Q: The target is archaeal prefoldin subunit beta: MENDKMEIAQQLQIVVGEVQAVRQQIASLNAQVRELEGTIVAVSKQPDDLALHRQMGSILIEVEDREQLMQDLKLTLNQMASAVESMSQREKELVETYDKLKESLEG

The starting nanobody, numbered sequentially along its chain, is: EVQLVESGGGLVQPGGSLTLSCAASGFTLSYKLMAWYRQAPGKKRELVAGIFFQGGTEYMDSVKGRFTISRDNAKNSVYLQMNSLRAEDTAVYYCARVSGGDWSDPDDADSWGQGTLVTVSS

A: All structures and binding effects discussed here are predicted by computation, not measured in a laboratory.

Q: The binder's Tyr31, in CDR1, rests against target Val84 and Glu85, while Gly100, in CDR3, grazes target Leu75. Does the Tyr31Phe, Gly100Leu variant bind more tightly than the starting design?

A: No, it is predicted to bind far less tightly. It has no reliable placement on the target, so contacts cannot explain the loss, and neither substitution can be blamed alone.

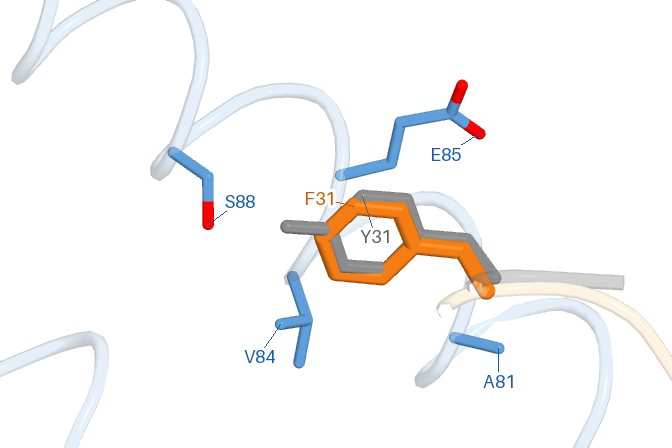
Tyr31Phe is shown with the old side chain gray, the new one orange, and target Ala81, Val84, Glu85 and Ser88 blue. Each close-up shows one of several predicted models, with close polar atoms joined by dashes; the description keeps to bonds found in a majority of the models.

Q: Binder Asp102, in CDR3, lies against target Gln71. Does Asp102Trp show enhanced affinity?

A: No, predicted affinity is greatly diminished, and no convincing bound arrangement emerges. Added bulk or lost charge could be responsible.

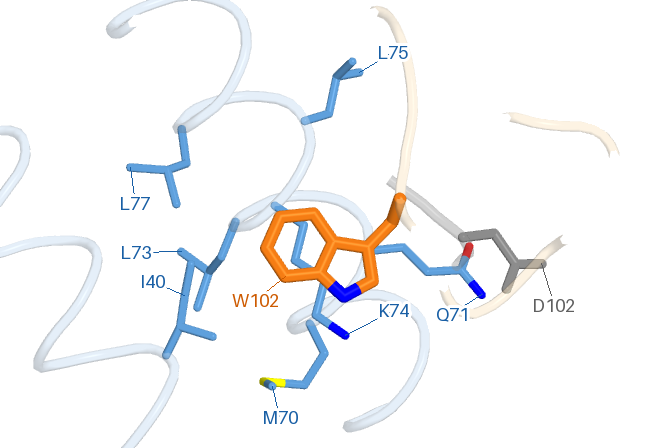
Asp102Trp is overlaid on the earlier pose, near target Gln71, Lys74 and Leu75.

Q: Binder Phe53, in CDR2, touches target Val33, Leu77, Asn78 and Ala81. Does Phe53Ser favour binding or disfavour it?

A: Neither, the prediction suggests, so the starting design stays. Serine hydrogen-bonds to target Glu37 through both backbone and side chain, and binder Leu33 gains contact with target Leu77. These gains may offset the lost ring.

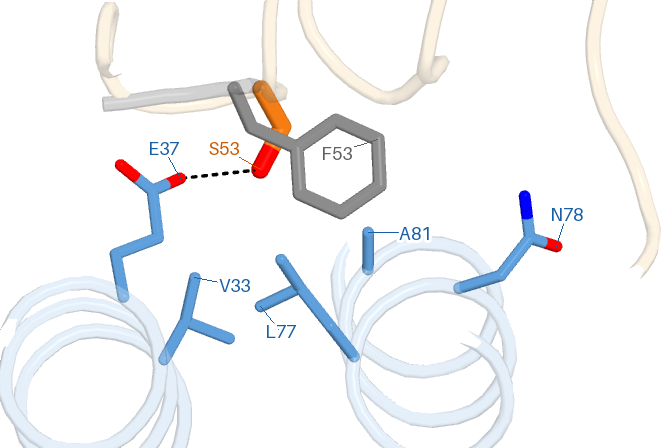
Phe53Ser is shown with target Val33, Glu37, Leu77, Asn78 and Ala81.

Q: Binder Phe52 contacts target Glu37, Ile40, Lys74 and Leu77. Binder Gln54 touches target Val33 and Glu37, with a backbone hydrogen bond to the latter. Would I regret ordering Phe52Leu with Gln54Tyr?

A: No, predicted binding improves, making this the best design so far. Leu52 keeps only Glu37 and Ile40, while Tyr54 retains the glutamine's contacts and adds target Arg34. The ring may cover more helix surface, but the two effects cannot be separated.

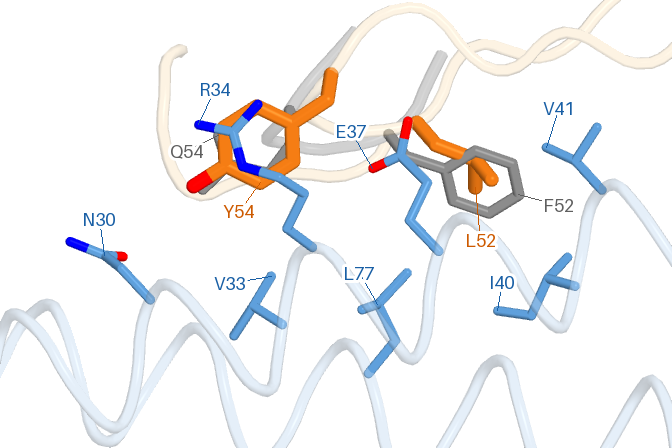
Phe52Leu and Gln54Tyr are shown with target Val33, Arg34, Glu37 and Ile40.

Q: On that new background, binder Asp102 still meets target Gln71. Is Asp102Thr bad news for binding?

A: Yes, modelled binding suffers. Threonine keeps the Gln71 contact, and binder Gly100 gains a backbone hydrogen bond to target Asn78, so the contacts don't explain the decline. The negative charge may matter.

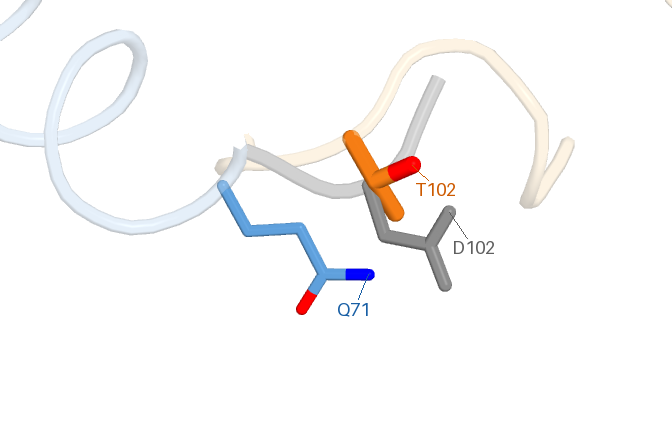
Asp102Thr is shown beside target Gln71.

Q: Binder Gly101 brushes target Met70, Gln71, Lys74 and Leu75, next to Asp102 on Gln71. Does binding get worse or better with Gly101Val plus Asp102Thr?

A: Much worse, by prediction, and the complex has no dependable geometry. Asp102Thr alone costs less, which suggests that valine adds trouble, perhaps by crowding the helix.

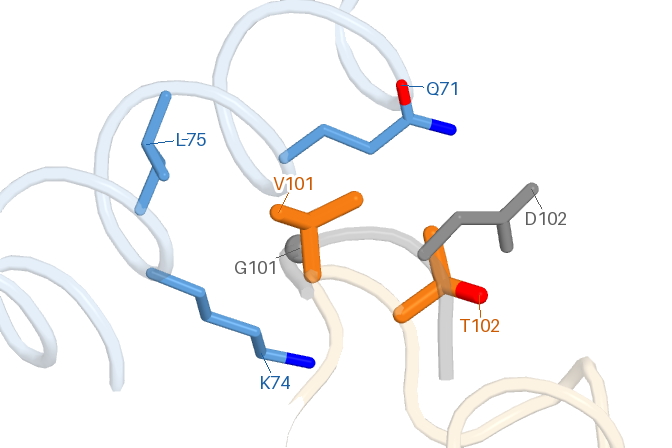
Gly101Val and Asp102Thr are shown with target Gln71, Lys74 and Leu75.

Q: Does Asp102Ile, at that same contact with target Gln71, bind more tightly than the best design so far?

A: No, it is expected to bind less tightly. Isoleucine still touches Gln71, and a backbone hydrogen bond to target Asn78 is lost at binder Val98 but gained at Gly100. As with threonine and tryptophan, removing the carboxylate is a plausible cause.

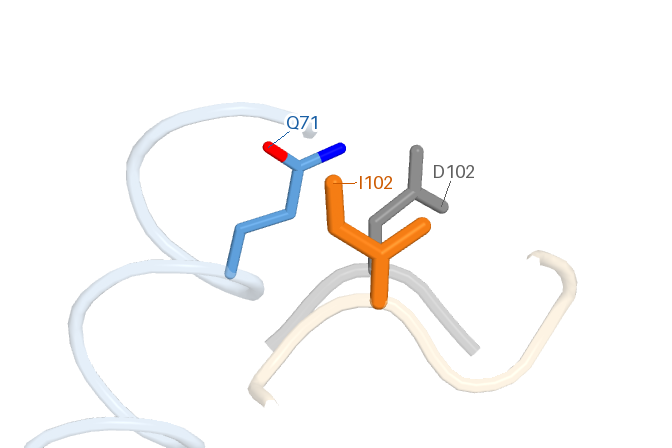
Asp102Ile is shown beside target Gln71.

Q: Binder Lys32, in CDR1, forms a salt bridge with target Glu85. Does Lys32Tyr enhance affinity?

A: Yes, computed affinity is enhanced, and the substitution is carried forward. Tyrosine both hydrogen-bonds to Glu85 and lies against it, which may outweigh a salt bridge that competes with water. The bond from binder Gly100 to target Asn78 also appears, though it does so in poorer variants too.

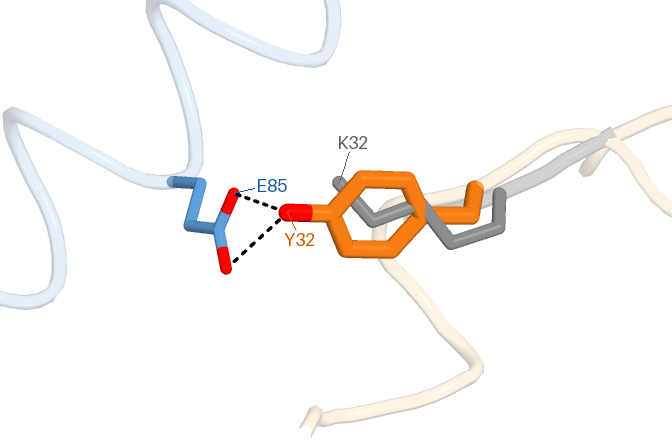
Lys32Tyr is shown beside target Glu85.

Q: With binder Gly100 now making that backbone bond to Asn78, does Gly100Gln favour binding or disfavour it?

A: It disfavours it in the prediction. The bond survives, but binder Leu33 loses target Leu77. A side chain here may shift how the neighbouring loops sit.

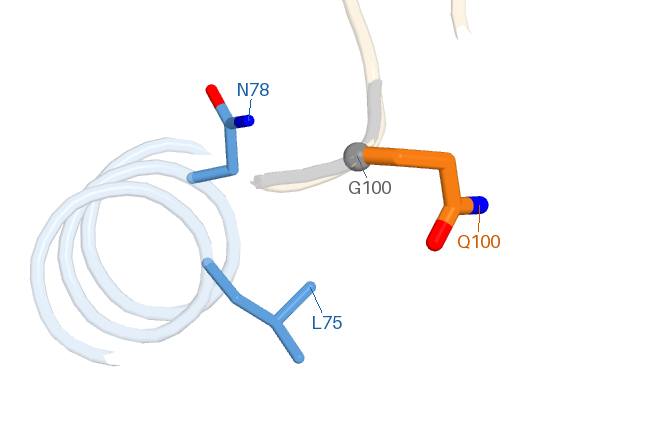
Gly100Gln is shown with target Leu75 and Asn78.

Q: Binder Gly56, in CDR2, hydrogen-bonds through its backbone to target Glu37. Would I regret ordering Gly56Glu?

A: Probably, as predicted binding gets far worse. Glutamate keeps the bond and presses against target Glu37 and Val41. Binder Tyr54 gains a hydrogen bond to the backbone of target Asn30, while binder Leu52 loses target Ile40. Placing an acid beside Glu37 likely causes repulsion and may displace the loop.

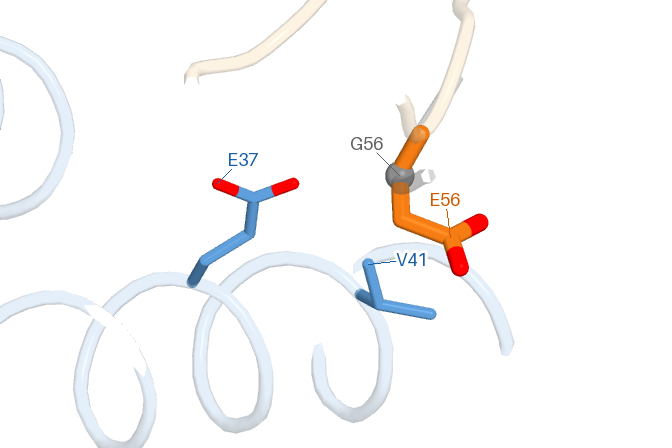
Gly56Glu is shown with target Glu37 and Val41.

Q: Binder Phe53 now touches target Val33, Leu77 and Ala81, with a backbone bond to Glu37. Is Phe53Leu bad news?

A: No, good news: predicted binding rises, and this becomes the best design so far. Leucine keeps the Glu37 bond and the Leu77 contact, and binder Leu52 now reaches Leu77 too. Since serine is tolerated, the ring seems dispensable, and a smaller hydrophobic side chain may let both positions settle against the target.

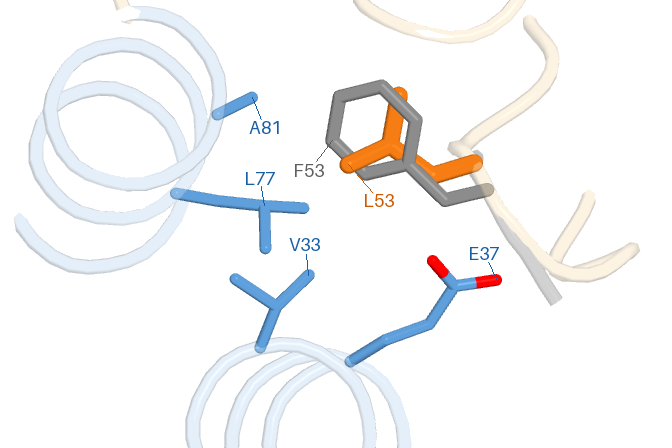
Phe53Leu is shown with target Val33, Glu37, Leu77 and Ala81.

Q: Binder Tyr32 touches and hydrogen-bonds to target Glu85, and binder Tyr54 covers target Val33, Arg34 and Glu37. Is binding worse or better with Tyr32Gln plus Tyr54Gln?

A: Worse, according to the prediction. Both hydrogen bonds remain, to Glu85 and Glu37, and binder Leu53 gains target Ala81. However, Gln32 no longer lies against Glu85, and Gln54 loses Val33. Aromatic surface probably matters at one position or both.

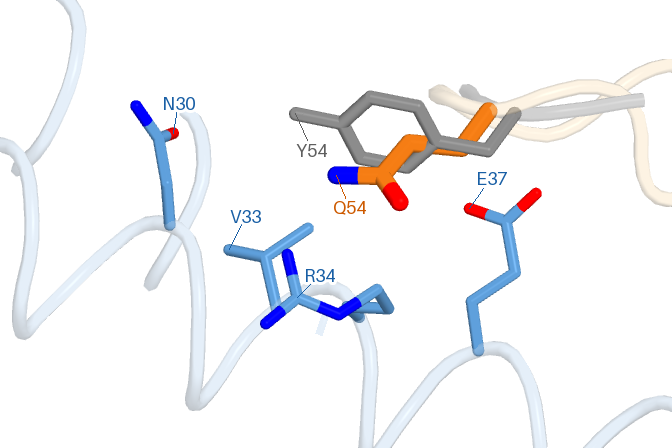
Tyr54Gln is shown with target Asn30, Val33, Arg34 and Glu37.

Q: Binder Leu33, in CDR1, sits against target Leu77 and Asn78. Does the Leu33Gln variant bind more tightly?

A: No, about as tightly in the prediction, so leucine stays. Glutamine keeps both contacts and adds hydrogen bonds to Asn78 and the backbone of target Lys74, while binder Tyr54 loses target Val33. That loss, or the cost of stripping water from an amide, may cancel the gain.

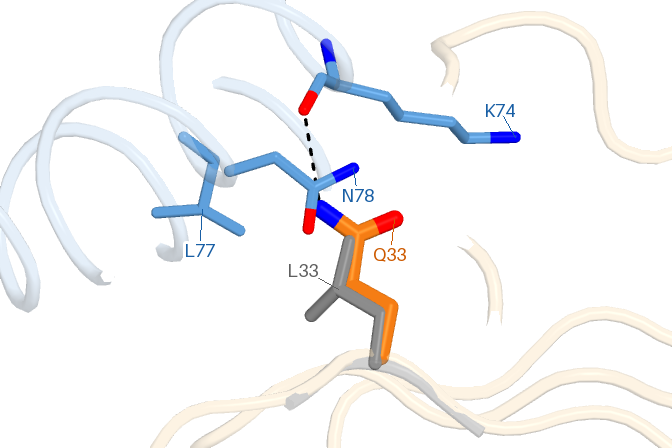
Leu33Gln is shown with target Lys74, Leu77 and Asn78.

Q: Binder Ser99 makes a backbone hydrogen bond to target Asn78, and Gly101 skims target Gln71, Lys74 and Leu75. Does Ser99Tyr with Gly101His enhance affinity?

A: No, computed affinity is diminished. His101 makes fuller contact with Gln71 and Leu75, but Tyr99 loses the bond and scarcely reaches Asn78. That trade may be unfavourable, though neither substitution is examined alone.

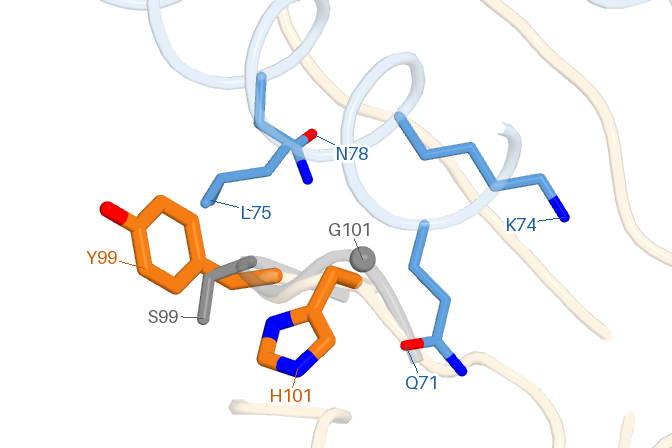
Ser99Tyr and Gly101His are shown with target Gln71, Lys74, Leu75 and Asn78.

Q: Returning to binder Leu33, against target Leu77 and Asn78, does Leu33Trp favour binding or disfavour it?

A: It strongly disfavours predicted binding, and the binder cannot be placed with any certainty. Leucine and glutamine both fit, so tryptophan is probably too large.

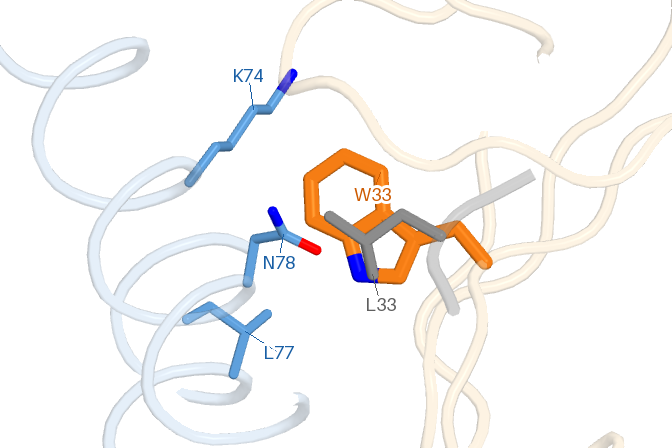
Leu33Trp is shown with target Lys74, Leu77 and Asn78.

Q: Binder Val98 lightly contacts target Asn78, and Asp102 rests on target Gln71. Would I regret ordering Val98Tyr with Asp102Leu?

A: Probably, since modelled binding gets far worse. Tyr98 still only grazes Asn78, while Leu102 touches Gln71 and adds target Leu75. These contacts don't account for the drop. Losing aspartate fits the earlier pattern, but tyrosine may contribute.

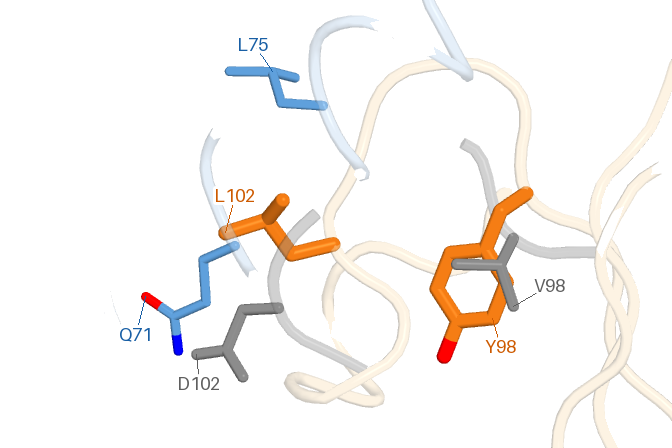
Val98Tyr and Asp102Leu are shown near target Gln71 and Leu75, with the old binder overlaid on the new pose.

Q: Which design is best overall?

A: The one carrying Lys32Tyr, Phe52Leu, Phe53Leu and Gln54Tyr. It is predicted to bind far better than the start, with a confidently modelled interface: EVQLVESGGGLVQPGGSLTLSCAASGFTLSYYLMAWYRQAPGKKRELVAGILLYGGTEYMDSVKGRFTISRDNAKNSVYLQMNSLRAEDTAVYYCARVSGGDWSDPDDADSWGQGTLVTVSS

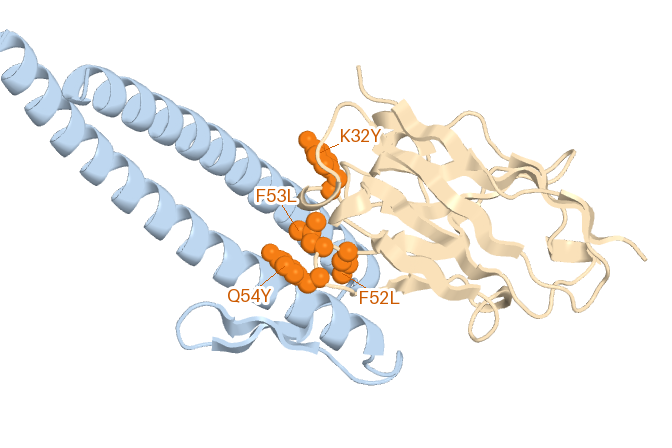
The whole complex shows the target pale blue, the binder pale orange and the changed side chains as orange spheres.

Q: What does this target want from a binder?

A: The predictions favour backbone hydrogen bonds to its helices, surrounded by well-fitted side chains. Binder residues 53 to 56 engage target Glu37, while Ser99 and Gly100 engage target Asn78. Leucines at binder positions 33, 52 and 53 gather around target Leu77, with glutamine tolerated at 33. Tyrosine suits position 32, against target Glu85, and probably 54, although that evidence comes from paired substitutions. Binder Tyr31 meets target Val84, Glu85 and Ser88, and binder Glu58 and Trp103 meet target Lys74, but no variant isolates their contributions.

The predictions also favour keeping Asp102 and the glycines at 56, 100 and probably 101. They argue against an acid beside target Glu37, a large ring at binder position 33, and added bulk in CDR3, even when it brings extra contacts.